# Replacements in an antibody Fv directed at osmotically inducible protein C

The starting design is an antibody Fv that finds no well-defined position on its target, osmotically inducible protein C from Flavobacteriaceae. All structures and outcomes here are computed, not measured, and real binding may differ.

Target: MGAFASCILKNVERFSGMMKFSYTKATIEVNATRLENPPRMEHLIYNVTIYTNDKKLNTDLLKKNIEKFGTIYNTVKLSCAISGTVSVKQHV

Starting design: VH: QVQLVQSGAEVKKPGSSVKVSCKASGYTFTDYFMHWVRQAPGQGLEWIGVIGPKNGLVAYNQKFKGRATITADKSTSTAYMELSSLRSEDTAVYYCAREEIDDEPENDMLDVWGQGTLVTVSS VL: QIQLTQSPSSLSASVGDRVTITCSASSSVGDLYWYQQKPGKAPKAWIYKASNLESGVPSRFSGSGSGTDYTLTISSLQPEDFATYYCQQGEGSDYTFGGGTKVEIK

Backbone model:
Amino acid sequence: MGAFASCILKNVERFSGMMKFSYTKATIEVNATRLENPPRMEHLIYNVTIYTNDKKLNTDLLKKNIEKFGTIYNTVKLSCAISGTVSVKQHV
Amino acid sequence: QVQLVQSGAEVKKPGSSVKVSCKASGYTFTDYFMHWVRQAPGQGLEWIGVIGPKNGLVAYNQKFKGRATITADKSTSTAYMELSSLRSEDTAVYYCAREEIDDEPENDMLDVWGQGTLVTVSS
Amino acid sequence: QIQLTQSPSSLSASVGDRVTITCSASSSVGDLYWYQQKPGKAPKAWIYKASNLESGVPSRFSGSGSGTDYTLTISSLQPEDFATYYCQQGEGSDYTFGGGTKVEIK
Repeated sequence: MGAFASCILKNVERFSGMMKFSYTKATIEVNATRLENPPRMEHLIYNVTIYTNDKKLNTDLLKKNIEKFGTIYNTVKLSCAISGTVSVKQHV
Repeated sequence: QVQLVQSGAEVKKPGSSVKVSCKASGYTFTDYFMHWVRQAPGQGLEWIGVIGPKNGLVAYNQKFKGRATITADKSTSTAYMELSSLRSEDTAVYYCAREEIDDEPENDMLDVWGQGTLVTVSS
Repeated sequence: QIQLTQSPSSLSASVGDRVTITCSASSSVGDLYWYQQKPGKAPKAWIYKASNLESGVPSRFSGSGSGTDYTLTISSLQPEDFATYYCQQGEGSDYTFGGGTKVEIK
């Protein structure tokens, strides 16, 4: 979970430069659902929040891009379903 | 007009390396991902990897990780792909192709391709 | 890695025929893309996001599908449509191409 979260947040920073947006902080929450027989993850859910006043940030495009380059994301996707959100909150 | 111009054909011996260049013109180089794709004679297309030229972010097809190195030089609008430890199976035409980073609507289309660079690996 | 299987691998048809080629994904993909490649030339972007024609693509071409099953259709085959057609997907860092469908004109 920690490596997954760090990989996603690192790509948020990388794409802030490529997509030309600025932000004050980003947070991520990662949760998993499990199956019992055999014990395994069924579904991994992540929620990224970007704290920014940039009203033009395309969060759907950001989500696509961070997943495109997420080494841990693409490794985990081979074994379980992943869903996630990228949302914006105004700078506080 | 948008154009990707690649370096000329290469003949290489097994075990050596090759570095292919792709010079972009007619657009803002850092607004596009640059992909590398190869095609062995009579075969289909095989993705090698991609670079975001602004900050050097790369991703590779796992098949080529450890042998392929993709780089970009923003000052010359040129991308490079280096393939090491060449084998006869690496004989192919190597293409660069671009993808828009901030696209609306979003798509994964490789919209403009270079002319291709034939790399022949033979003893 | 998502595998794309194209069918048929090749076909021969007459001018005016309706031609359909398929691309099946090993798991659901978000969008699918098509390229046309003529011998000795680089691929050209042809159909994006399953059904949208690139600029300059004749209206006799169409694309459809979602999830795992996609088609490219040429409603009335013309001599200039002789080419190999490739499908492509780009989920994550997993860009993959179909094996291609070679279209030959009788």

Binder residues are marked HC (heavy chain) or LC (light chain) and numbered sequentially along each chain. Each round modifies the parent sequence, the best design up to that point.

## Round 1: HC D102Y

By the model's reckoning, the HC D102Y variant is a weaker binder than the parent sequence. This CDR-H3 replacement trades an acid for an aromatic ring, but neither design docks reliably, so contacts cannot explain the loss.

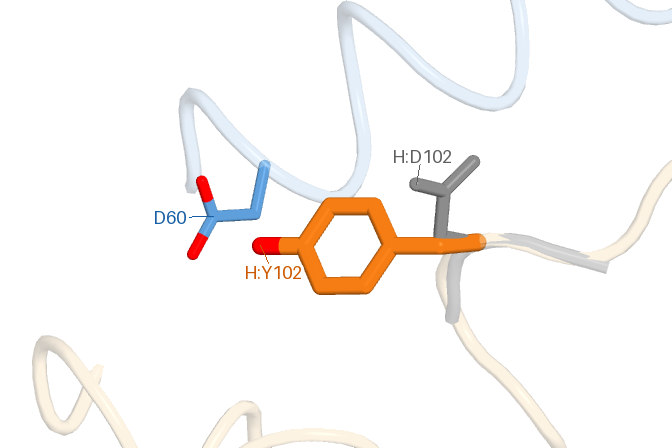
HC D102Y near target D60, with the old binder overlaid on the new pose (old side chain gray, new orange, target residues blue). These views use one predicted model apiece and draw its polar contacts as dashes; only those that persist from model to model count as bonds in the text.

## Round 2: HC F33Y

The predicted verdict on HC F33Y is reduced binding. Adding a hydroxyl to this CDR-H1 ring leaves the placement unresolved, and the cause of the decline is unclear.

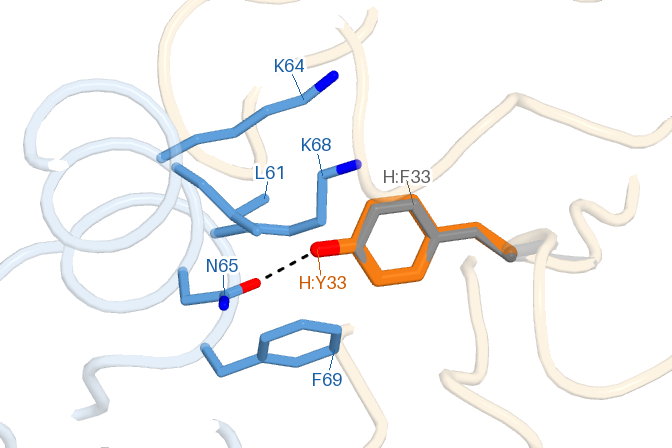
HC F33Y, overlaid on the new pose, with target L61, K64, N65, K68 and F69.

## Round 3: HC E106S and HC D108E

Following HC E106S and HC D108E, the Fv is expected to bind more tightly, and both CDR-H3 replacements are carried forward. The complex now has a defined arrangement, although HC S106 makes no lasting contact and HC E108 only grazes target K64. Removing one acid and lengthening another may help the loop settle, but neither change can be credited alone.

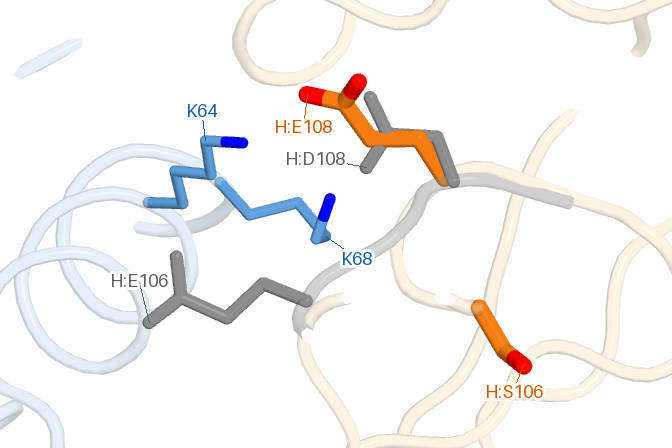
HC E106S and HC D108E, overlaid on the new pose, with target K64 and K68.

## Round 4: HC E99F

The model rates HC E99F a far weaker binder than the parent sequence. The CDR-H3 glutamate forms a salt bridge with target K68, and with phenylalanine there the Fv no longer docks reliably. A bulky, uncharged ring probably leaves the lysine's charge poorly compensated.

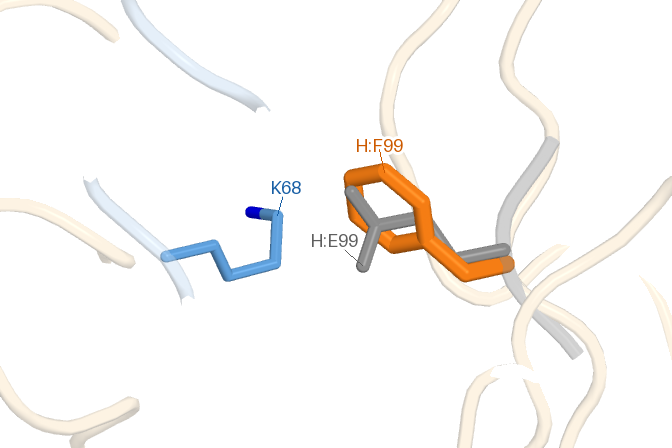
HC E99F, overlaid on the earlier pose, beside target K68.

## Round 5: HC F33W and HC N55F

For HC F33W with HC N55F, the computed verdict is greatly reduced binding. In the parent sequence, HC F33 nestles among target F15, N65, K68 and F69, while HC N55 in CDR-H2 rests against target M18. The variant loses its defined placement, and either larger side chain could be crowding this helical surface.

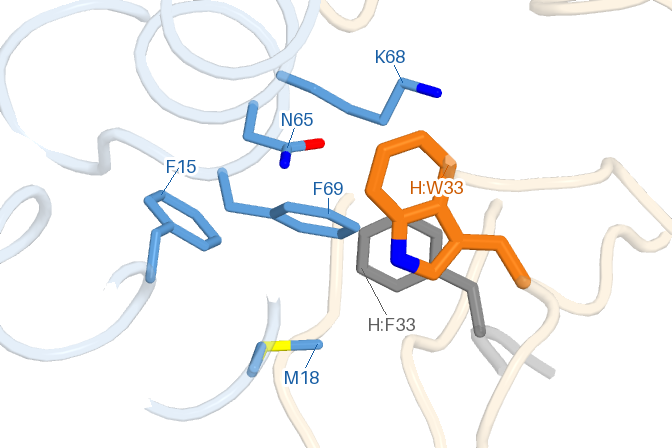
HC F33W among target F15, M18, N65, K68 and F69.

## Round 6: HC M109I

After HC M109I, the Fv is predicted to bind about as tightly as the parent sequence, which is retained. Neither hydrophobic side chain engages the target steadily from this CDR-H3 position, which may explain the tolerance.

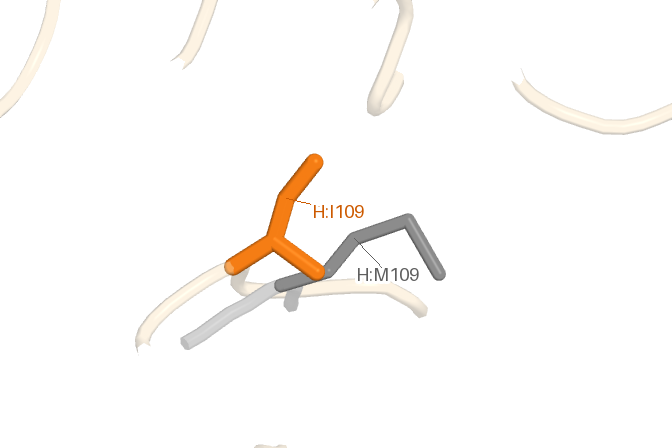
HC M109I, with no target residue close enough to draw.

## Round 7: HC G52R

As modelled, HC G52R makes a much weaker binder. The CDR-H2 glycine lies just within reach of target F69, whereas the arginine variant has no dependable position. There is probably too little room for a long, charged side chain beside this hydrophobic patch.

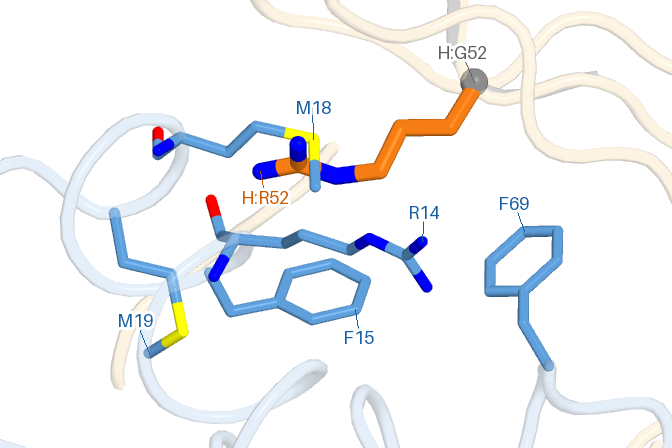
HC G52R, overlaid on the earlier pose, with target R14, F15, M18, M19 and F69.

## Round 8: HC E99D

The model's verdict on HC E99D is reduced binding. Aspartate keeps the salt bridge with target K68, so charge alone seems insufficient. Glutamate's extra methylene may let the pair meet with better geometry.

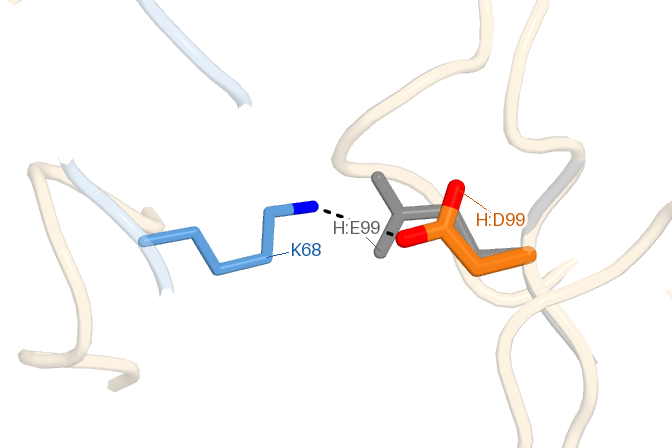
HC E99D beside target K68.

## Round 9: HC N55G

With HC N55G, the Fv is predicted to hold the target more tightly, and the variant becomes the parent sequence. Glycine gives up the asparagine's contact with target M18, which HC P53 now meets, and HC K54 loses a hydrogen bond to the backbone of target G17. Glycine's backbone freedom may let CDR-H2 fit more comfortably around the methionine.

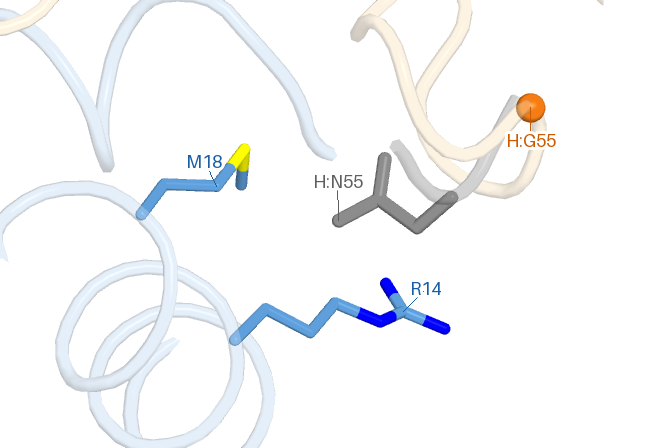
HC N55G near target R14 and M18.

## Round 10: LC G90Y

By the model's estimate, LC G90Y gives a far stronger binder, and it is carried forward. The CDR-L3 glycine has no persistent contact, whereas tyrosine lies against target K64, plausibly filling a gap beside the lysine's hydrocarbon stem. Elsewhere, HC V50 gains contact with target K68, and HC S106 and HC E108 take over from HC N107 against target L61.

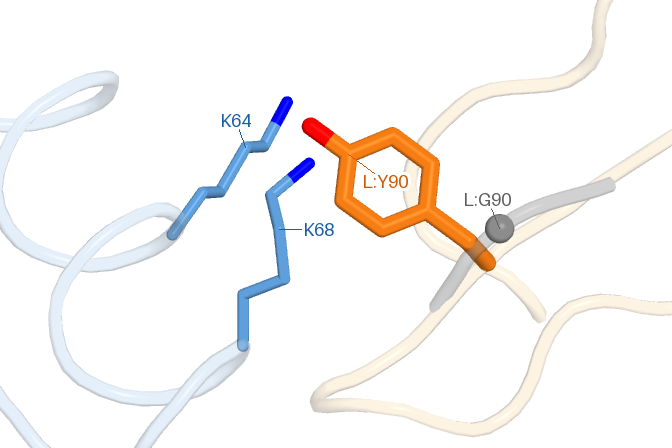
LC G90Y with target K64 and K68.

## Round 11: HC A59M and LC S93T

The prediction for HC A59M with LC S93T is sharply reduced binding. In CDR-H2, methionine presses against target F69, which alanine only brushes. In CDR-L3, threonine still touches target N74 but lacks serine's hydrogen bonds to it. HC D102 gains contact with target L61, but HC V50 parts from target K68, and HC P53 and HC K54 from target M18. Lost hydrogen bonds or a displaced CDR-H2 could each be responsible.

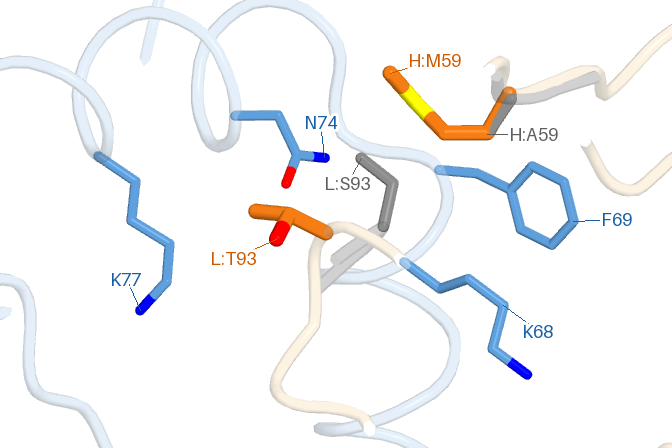
LC S93T and HC A59M with target K68, F69, N74 and K77.

## Round 12: HC I101G and LC E91K

Following HC I101G and LC E91K, the Fv is expected to bind far less tightly. In the parent sequence, HC I101 in CDR-H3 covers target F15 and M18 and makes a backbone hydrogen bond to target N65. LC E91 in CDR-L3 hydrogen-bonds to target Y73 and forms a salt bridge with target K77. The variant has no settled placement, perhaps through lost hydrophobic contact, charge repulsion or both.

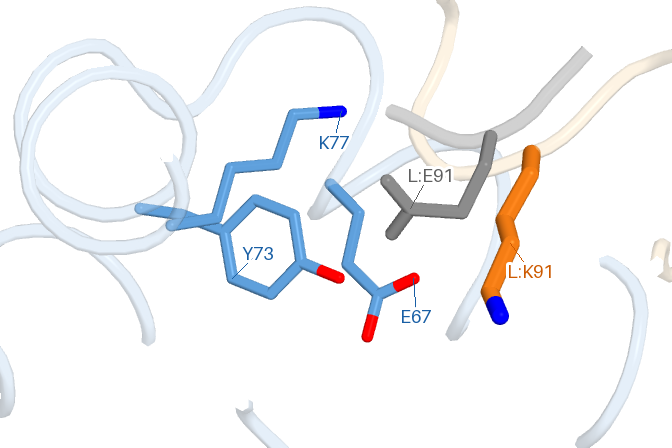
LC E91K, overlaid on the earlier pose, with target E67, Y73 and K77.

## Round 13: HC D102L and LC Y90K

The model reckons HC D102L with LC Y90K a far weaker binder. Leucine preserves the aspartate's contact with target M19, but lysine loses the ring's hold on target K64, possibly through repulsion. Although HC A59 settles against target F69, LC E91 leaves target Y73, and HC E108 and LC D31 approach the similarly charged target D60. The two replacements' effects cannot be separated.

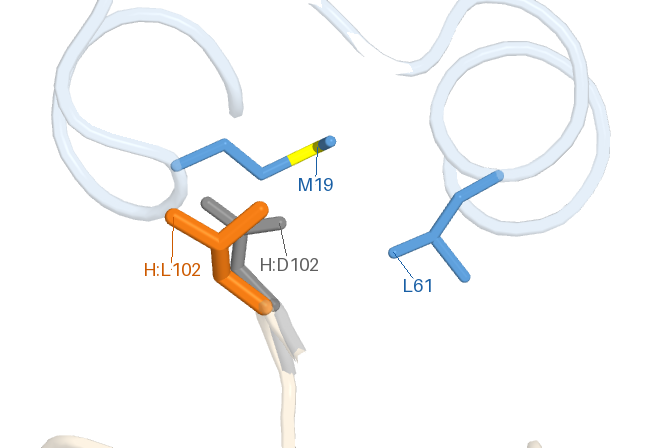
HC D102L with target M19 and L61.

## Round 14: LC Y90F

The computed verdict on LC Y90F is essentially unchanged binding, and tyrosine stays. Phenylalanine also lies against target K64, suggesting that the ring matters and the hydroxyl is dispensable.

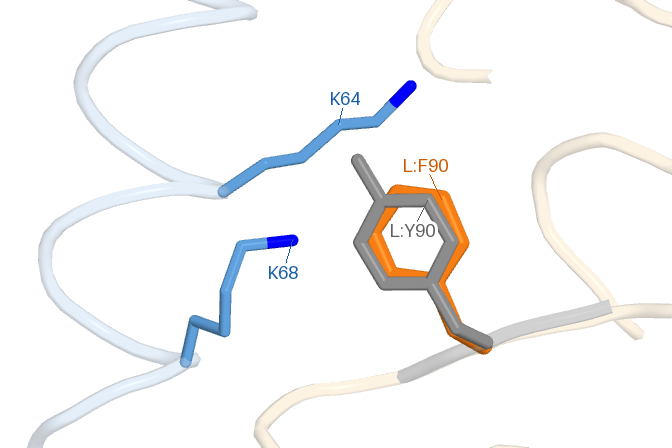
LC Y90F with target K64 and K68.

## Round 15: HC D31S

With HC D31S, the Fv is expected to bind about as tightly as the parent sequence, which stands. Serine forfeits a CDR-H1 salt bridge with K20, in a target loop. That pair may be exposed to water and so contribute little.

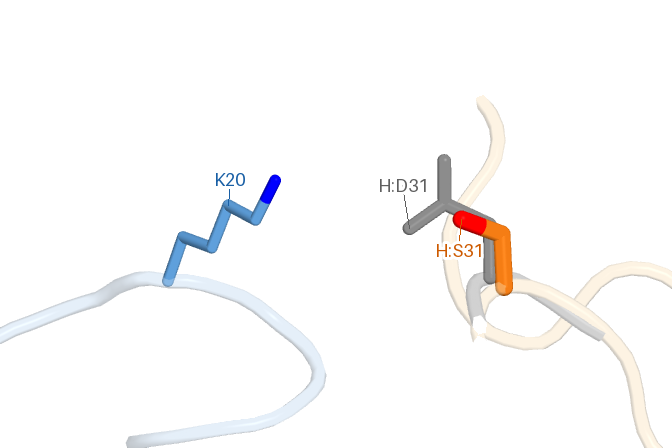
HC D31S near target K20.

## Round 16: LC D94W

In the model, LC D94W is a much weaker binder. The CDR-L3 aspartate forms a salt bridge with target K77, whereas tryptophan merely skims target N74 and K77. Packing is also lost between LC E91 and target Y73, and between HC K54 and target M18, suggesting a disturbance beyond the missing charge.

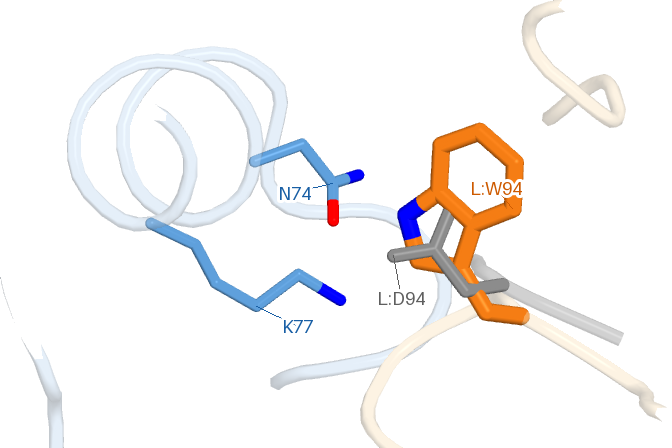
LC D94W with target N74 and K77.

## Round 17: HC D102Y and LC E91Y

The predicted verdict on HC D102Y with LC E91Y is reduced binding. HC Y102 keeps contact with target M19, reaches target N58 and L61, and hydrogen-bonds to the backbone of target K56. LC Y91 retains packing and a backbone hydrogen bond with target K77, but loses the salt bridge and the contacts with target Y73. Those losses may matter, although HC D102Y also fares worse alone in round 1.

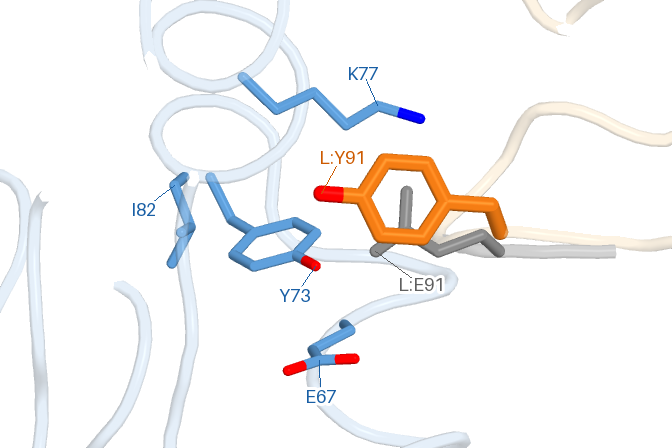
LC E91Y with target E67, Y73, K77 and I82.

## The resulting design and what the target favors

The best design carries HC N55G, HC E106S, HC D108E and LC G90Y. It has a confidently modelled interface and is predicted to bind far better than the start.

Final design: VH: QVQLVQSGAEVKKPGSSVKVSCKASGYTFTDYFMHWVRQAPGQGLEWIGVIGPKGGLVAYNQKFKGRATITADKSTSTAYMELSSLRSEDTAVYYCAREEIDDEPSNEMLDVWGQGTLVTVSS VL: QIQLTQSPSSLSASVGDRVTITCSASSSVGDLYWYQQKPGKAPKAWIYKASNLESGVPSRFSGSGSGTDYTLTISSLQPEDFATYYCQQYEGSDYTFGGGTKVEIK

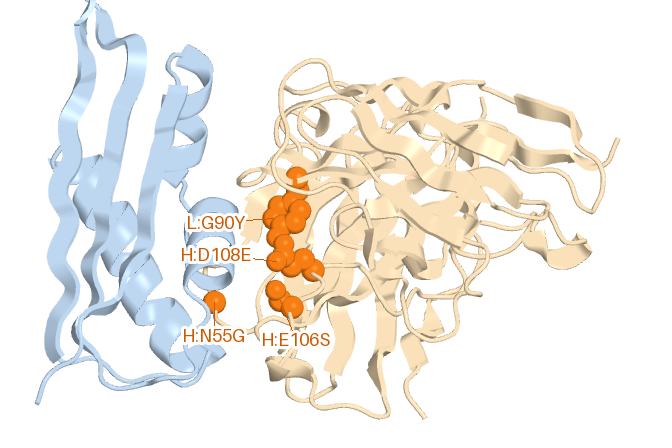
The final complex, with the target pale blue, the binder pale orange and side chains that differ from the start as orange spheres.

The predictions favor a binder that combines hydrophobic cover with acids facing the lysines of the target's helices. HC F33, HC L57 and HC I101 cover the patch formed by target F15, M18 and F69. Nearby, glycine is preferred at HC 52 and HC 55, and every variant adding bulk to CDR-H2 fares worse, though some carry a second replacement.

Target K68 is best served by glutamate at HC 99. Target K64 favors an aromatic ring at LC 90, either tyrosine or phenylalanine, alongside salt bridges from HC E108 and LC D31. Target K77 pairs with LC E91 and LC D94, while the small, polar LC S93 hydrogen-bonds to target N74. HC 31 and HC 109 tolerate the replacements tried. The predictions argue against shortening HC E99, removing the acids facing target K68 and K77, placing positive charge opposite the lysines, or enlarging HC F33.